The target is an HPr family phosphocarrier protein from Thermoprotei.

Target sequence: MTVEASFKILNRLGLHARPAALFVKTCRKFKSKIVIFKGDRMADAKNILQVLALDVNQGDEIKVVIEGEDEKEAYMEIENLIKKVLPEVDRG

Starting binder sequence: EEEEEEEEEEFAEWFRKNFKEFKKAVKKLVEEVEKTEDPEDYEDLVEILEDFVEELKEEHEKFTKEERELVELIEEIIEELKERLKQ

Modelled complex:
Amino acid sequence: MTVEASFKILNRLGLHARPAALFVKTCRKFKSKIVIFKGDRMADAKNILQVLALDVNQGDEIKVVIEGEDEKEAYMEIENLIKKVLPEVDRG
Amino acid sequence: EEEEEEEEEEFAEWFRKNFKEFKKAVKKLVEEVEKTEDPEDYEDLVEILEDFVEELKEEHEKFTKEERELVELIEEIIEELKERLKQ
Repeated sequence: MTVEASFKILNRLGLHARPAALFVKTCRKFKSKIVIFKGDRMADAKNILQVLALDVNQGDEIKVVIEGEDEKEAYMEIENLIKKVLPEVDRG
Repeated sequence: EEEEEEEEEEFAEWFRKNFKEFKKAVKKLVEEVEKTEDPEDYEDLVEILEDFVEELKEEHEKFTKEERELVELIEEIIEELKERLKQ
């Protein structure tokens, strides 16, 4: 099974620098395969270099695709990260 | 059926296809790392980057000079952060 969802990126740095590290760290907690898309470009969410190169900025929309035994837990934490945690830690 | 799967291409191949965007992202990372007073914020990043740099070095001969210089810059960032984390 898979979980697919789209999110608008709200924090100032998007998925660059510290926010990117936190995002990747969060995704690496799960056994599921996690892939993110920006348009036609994709990145393995557990690979910081790919996430950085995706060039996700504030206001961009990404699609997250999660597949694995803990996909539901991963989705819930990724949603919380994008909607709540990143906007709080990267408010400056 | 199809093969779009999969999964992930070799990291070195991806690196070359996305070099310009990645170079820009690394420059942003350098600036943020140099400004941070809190290297603990990057502890997990160091571990992740080390894994991927090891893969890149295995295919070092396939890269251009510019690409190899970027890998060296990433290594320098990693070593600087590791030194600071030992404190």

All structures and outcomes described here are computed predictions, and none is an experimental measurement.

Round 1 makes the changes E7->Q and E21->V in the starting binder, and the variant is predicted to bind worse. Both sit in helix 1, where E7 has no stable contact with the target and E21 lies against target A53. The variant cannot be placed on the target with confidence, so there are no new contacts to explain the loss. The starting design remains the parent.

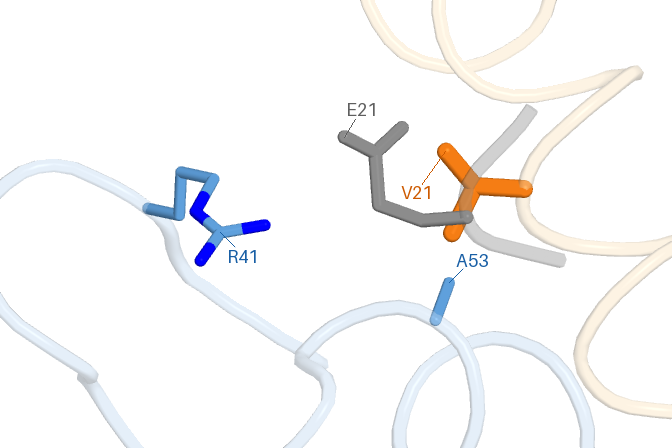
E21->V near target R41 and A53, with the old side chain in gray, the new one in orange and target residues in blue. Throughout, dashed lines are the polar contacts of just the one model drawn; the text goes by what most predictions agree on, which may be fewer bonds.

Round 2 combines N18->Y in helix 1 with I48->W in helix 2, and predicted affinity falls sharply. In the parent, binder N18 hydrogen-bonds to target R41, and binder I48 rests against target V24, R28 and I48. The variant has no reliable binding pose. One or both of the large rings may not fit, but their effects cannot be separated, and neither is kept.

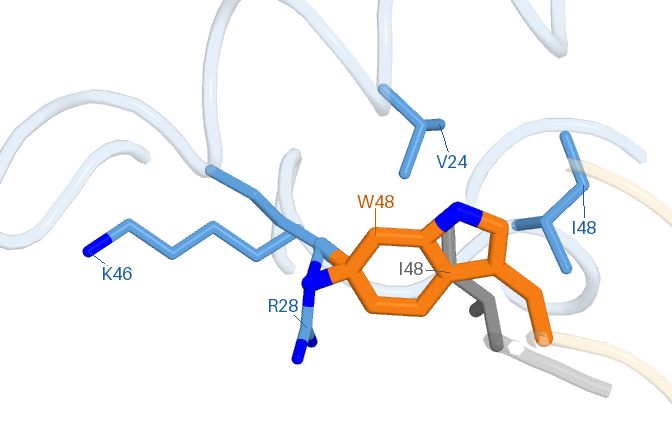
Binder I48->W beside target V24, R28, K46 and I48.

In round 3, the set E8->K, E21->V and K28->S is predicted to be deleterious. Binder E8 has no lasting target contact in the parent, while E21 touches target A53 and K28 leans on target H16. Again the pose is uncertain and the parent stays. E21->V is shared with round 1, which makes it a suspect, though serine at position 28 may also be too short to reach the target histidine.

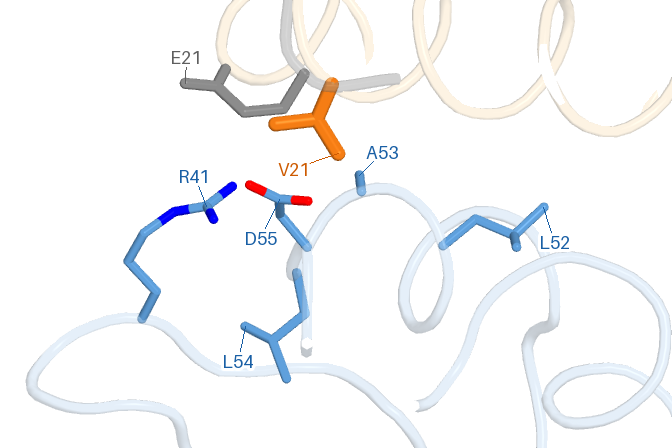
E21->V, with the variant laid onto the parent's pose, near target R41, L52, A53, L54 and D55.

Round 4 introduces W14->Y, K28->R and L45->Y, and the modelled interface improves greatly. In helix 1, W14 lies against target L49, Q50 and A53, whereas Y14 contacts target M42 and Q50 and hydrogen-bonds to the M42 backbone. Binder R28 keeps the lysine's contact with target H16 and adds a hydrogen bond to it, plus a salt bridge with target D55. In helix 2, Y45 retains the leucine's contacts with target A21 and I48 and also reaches target A17, hydrogen-bonding to its backbone.

Each new side chain combines packing with a polar group that finds a partner, which probably explains the gain, although none can be credited alone. Elsewhere, binder F11 and F22 pick up target Q50, while Y42 leaves target R18 and F52 leaves target L49. This variant becomes the parent.

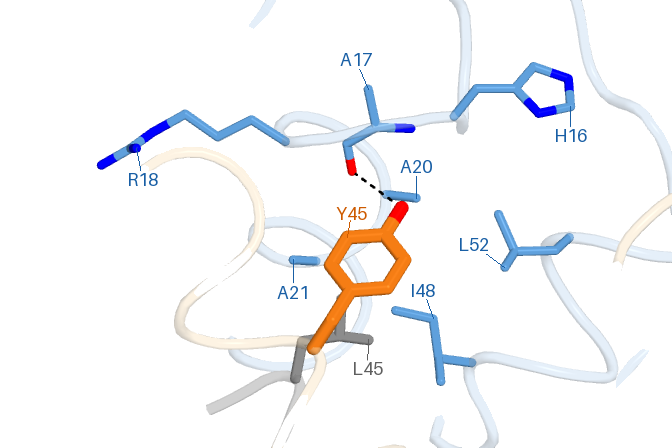
L45->Y among target H16, A17, R18, A20, A21, I48 and L52.

With F11->N and I48->L, the round 5 design is predicted to bind better. In helix 1, F11 covers target N47, L49 and Q50, and the smaller, polar N11 trades that for a hydrogen bond to Q50. Binder L48 keeps the isoleucine's contacts with target V24 and I48 and extends to target A21 and R28, while binder F52 regains target L49. Leucine branches farther from the backbone than isoleucine, which may suit this helical surface. Both changes are carried forward.

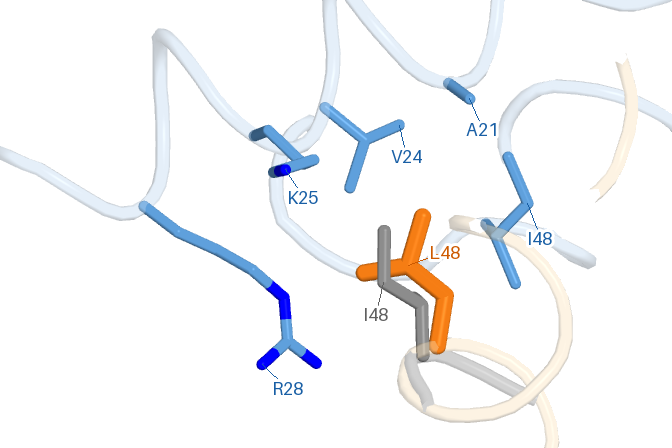
Binder I48->L against target A21, V24, K25, R28 and I48.

Round 6 tries E21->S, Y42->V and L48->I, a combination computed to be strongly unfavorable. Binder S21 still touches target A53 but loses the glutamate's contact with target R41, and V42 gives up the tyrosine's contact with target A17. Isoleucine at position 48 withdraws from target A21 and R28. Neighboring contacts shift both ways: binder N18 gains a hydrogen bond to target R41, for example, while Y45 loses target I48. The result fits a preference for leucine at 48 without isolating it, and the parent is retained.

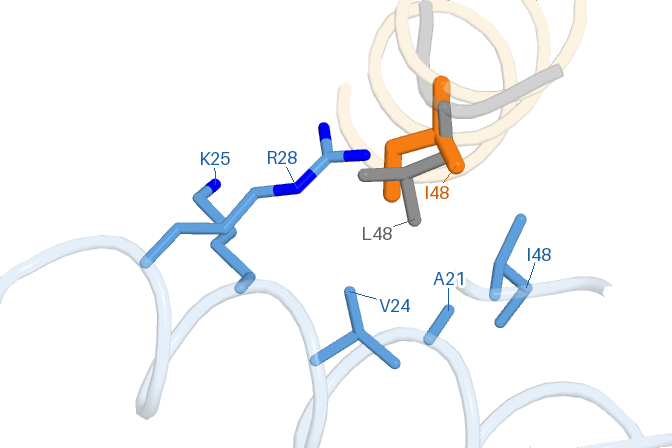
Binder L48->I against target A21, V24, K25, R28 and I48.

Round 7 makes the single change F52->E in helix 2, and predicted affinity rises. Like the phenylalanine, the glutamate lies against target N47 and L49, but it also forms a hydrogen bond to target N47 and a salt bridge with target R28. Its carbon stem apparently preserves enough packing, while its carboxylate pairs with an amide and a positive charge. E52 joins the parent.

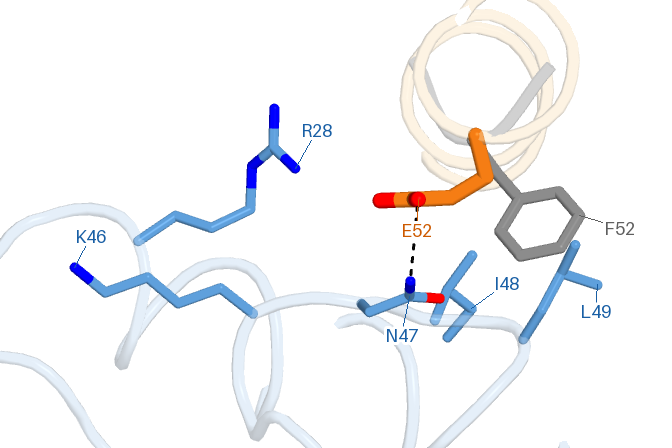
F52->E beside target R28, K46, N47, I48 and L49.

In round 8 the only change is A25->G, and the modelled interface deteriorates badly. Binder A25, in helix 1, sits against target L52 and A53, whereas glycine only grazes L52. A new hydrogen bond from binder R28 to target N57 and a salt bridge from binder D41 to target R18 do not compensate. Removing the methyl group probably leaves a gap, and glycine may also loosen the helix. Alanine stays.

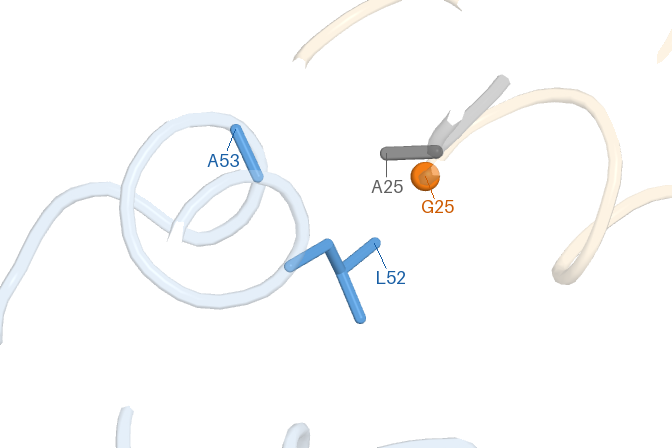
A25->G facing target L52 and A53.

Round 9 pairs E6->A with A25->G and is predicted to bind much worse than the parent. Binder position 6 has no stable target contact with either side chain. G25 again loses target A53 and most of its hold on target L52, so the glycine is probably enough to account for the result. The pair is dropped.

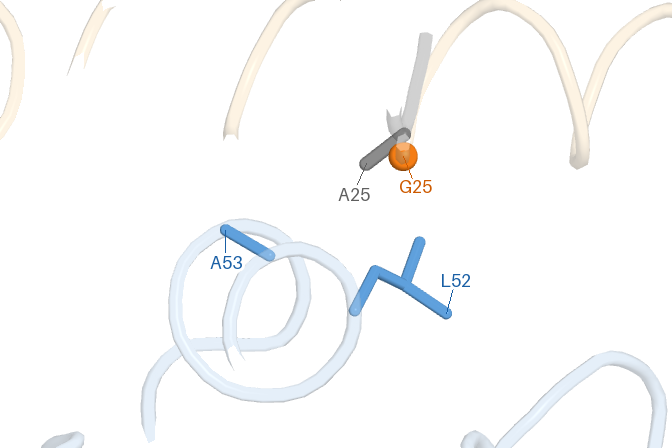
The A25->G change of round 9, with target L52 and A53.

Round 10 brings together E8->A, A25->G and D41->L, and predicted affinity falls. Position 8 stays out of contact, and G25 shows the same loss of packing as before. In helix 2, L41 keeps the aspartate's contact with target R18 and adds target A17. Binder D38 and E40 now form salt bridges with target R18, although Y42 loses target A17 and Y45 loses target A21. The drop is milder than with A25->G alone, perhaps because of this rearrangement, but D41->L is not tested separately. Nothing is carried forward.

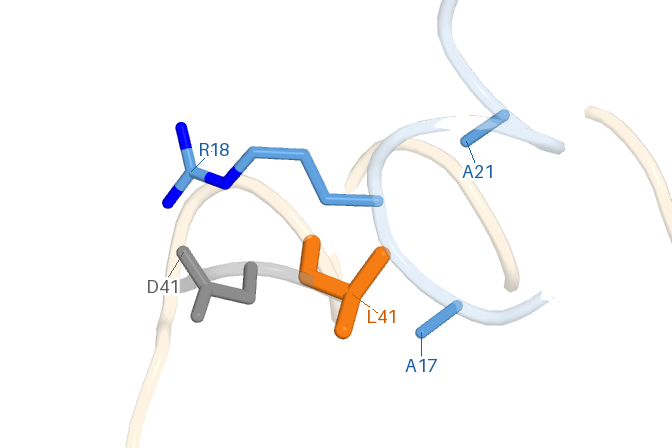
D41->L near target A17, R18 and A21.

The round 11 changes, Y45->W and L48->F, are predicted to be highly deleterious. W45 keeps the tyrosine's hydrogen bond to the target A17 backbone and its contacts with target A17, A21 and I48, and adds target L52. F48 touches the same target residues as the leucine: A21, V24, K25, R28 and I48. These contacts do not explain the loss, though the bulkier rings might crowd the helix 2 face. The parent stands.

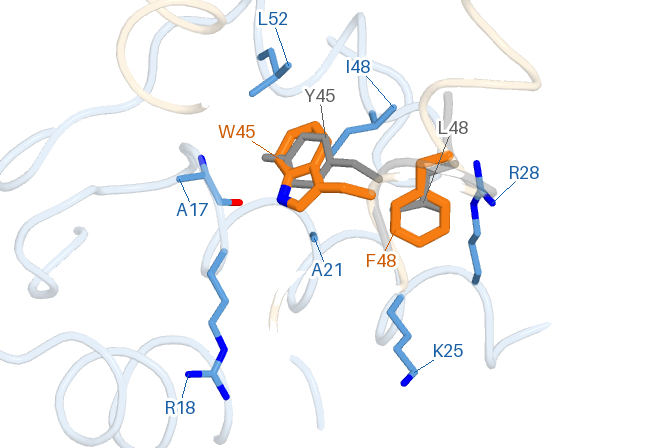
L48->F and Y45->W with target A17, R18, A21, K25, R28, I48 and L52.

Round 12 applies E21->S, L49->F and E79->K, and predicted affinity falls steeply. S21 keeps the contact with target A53, and position 79, in helix 3, stays off the target. Binder L49 touches target L49, whereas F49 meets target I48 and L52 instead. Contacts along helix 1 also shift: N11 switches its hydrogen bond from target Q50 to N47, Y14 gains contacts, F22 loses target Q50 and A25 loses target A53. The larger ring may disturb how that helix sits, though the serine could contribute too. The variant is set aside.

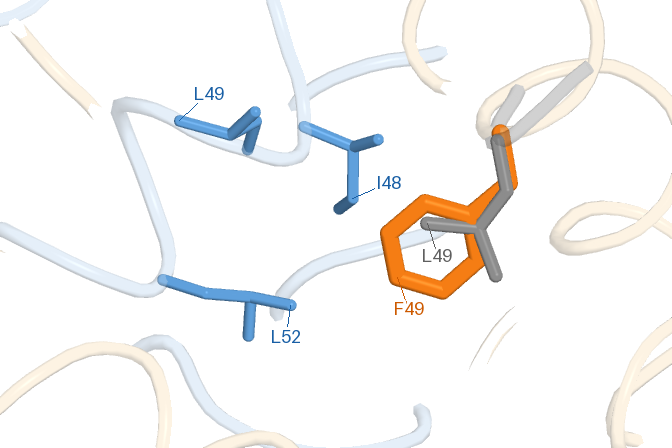
Binder L49->F beside target I48, L49 and L52.

With F22->Y and E52->G in round 13, the modelled interface deteriorates markedly. Y22 keeps target L49 and A53 but loses Q50. G52 gives up the salt bridge with target R28 and the hydrogen bond to target N47, and hardly reaches target N47 or L49 at all. Losing the interactions gained in round 7 is a likely cause, although a hydroxyl added near nonpolar target residues may carry its own cost. Neither change is kept.

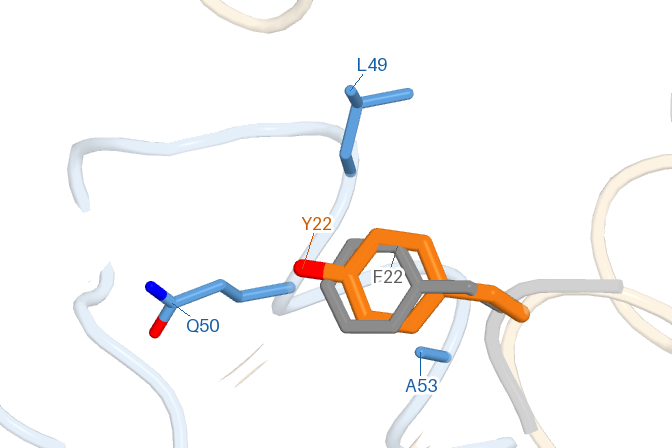
F22->Y against target L49, Q50 and A53.

Round 14 combines A25->G, L29->A and L73->Y, and is computed to be very unfavorable. G25 once more pulls away from target L52 and A53, A29 loses the leucine's faint contact with target L52, and position 73 in helix 3 has no stable target contact either way. Binder Y45 also loses its hydrogen bond to the target A17 backbone. Since the glycine is so costly alone, little can be inferred about the other two changes. The parent is unchanged.

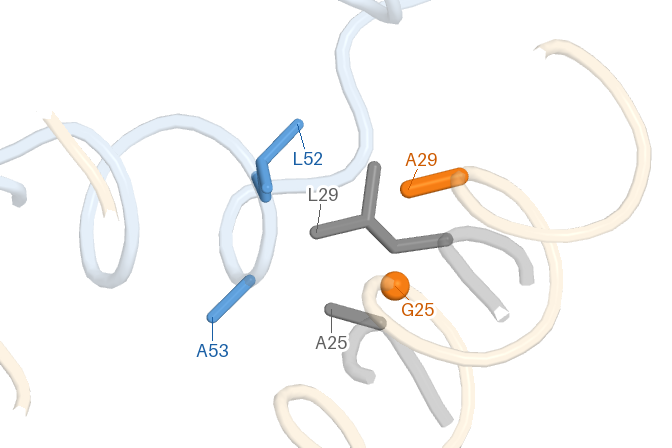
A25->G and L29->A with target L52 and A53.

In round 15, Y14->F, E32->Y and Y42->F are together predicted to be neutral. F14 still lies against target M42 and Q50 but lacks the hydroxyl that bonds to the M42 backbone. Y32 settles on target A17, which E32 only brushes, while F42 loses that residue. Binder R28 exchanges its hydrogen bond to target H16 for one to the target L52 backbone. The Y14 hydroxyl may be dispensable, or gains and losses may cancel. The parent is retained.

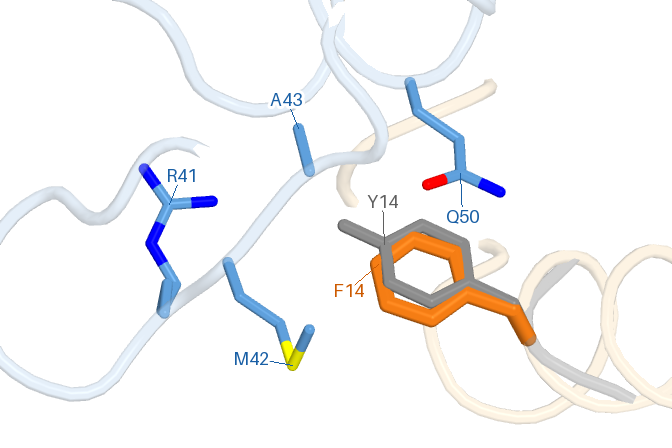
Y14->F near target R41, M42, A43 and Q50.

Round 16 makes the change K86->A, and predicted affinity is essentially unchanged. The position lies at the end of helix 3, and neither side chain has a stable contact with the target, which probably explains the indifference. The change is not adopted.

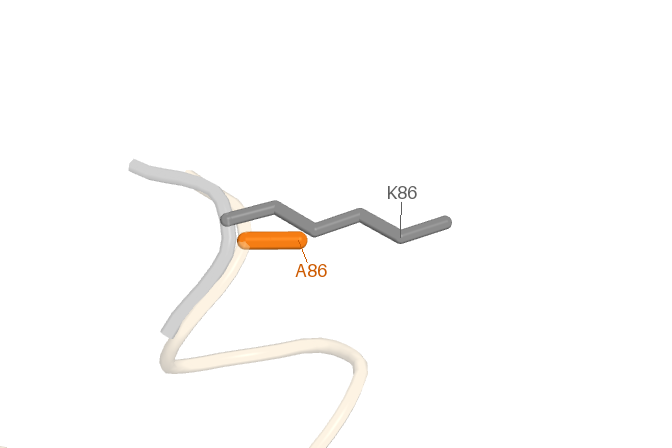
K86->A, with no target residue close enough to be drawn.

The best design is the one from round 7, carrying F11->N, W14->Y, K28->R, L45->Y, I48->L and F52->E. It is predicted to bind far better than the starting binder, and its interface is modelled with confidence.

Final binder sequence: EEEEEEEEEENAEYFRKNFKEFKKAVKRLVEEVEKTEDPEDYEDYVELLEDEVEELKEEHEKFTKEERELVELIEEIIEELKERLKQ

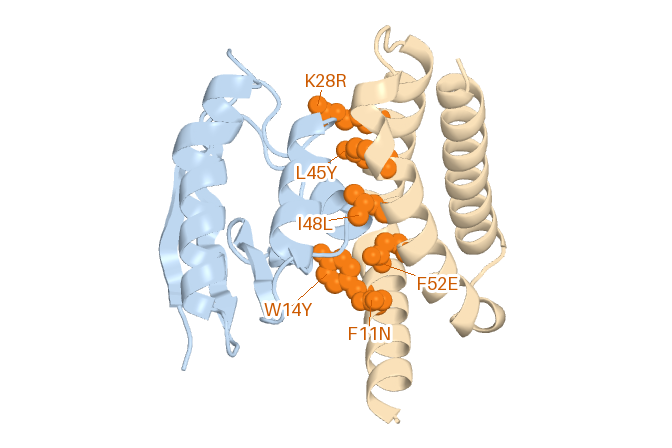
The whole final complex, with the target in pale blue, the binder in pale orange and side chains that differ from the start as orange spheres.

The predictions favor a binder whose helices 1 and 2 closely cover the nonpolar target residues A17, A21, V24, I48, L49, L52 and A53. On the binder, that means phenylalanine at 22, alanine at 25, leucines at 48 and 49, and a tyrosine at 45 that also bonds to the target A17 backbone.

Around this center, they favor polar side chains with specific partners. The clearest case is glutamate at 52, facing target R28 and N47. Arginine at 28 for target H16 and D55, asparagine at 11 for target Q50, and a tyrosine-sized ring at 14 for target M42 and Q50 are supported only in combination with other changes. Binder D44 and D51 supply salt bridges to target K25 and R28.

The predictions argue most directly against glycine at binder position 25. Combined changes also cast doubt on glycine at 52, valine or serine at 21, tyrosine at 22, tryptophan at 45 and aromatic rings at 48 or 49. A larger side chain can touch more of this target in a design that is still predicted to bind much worse.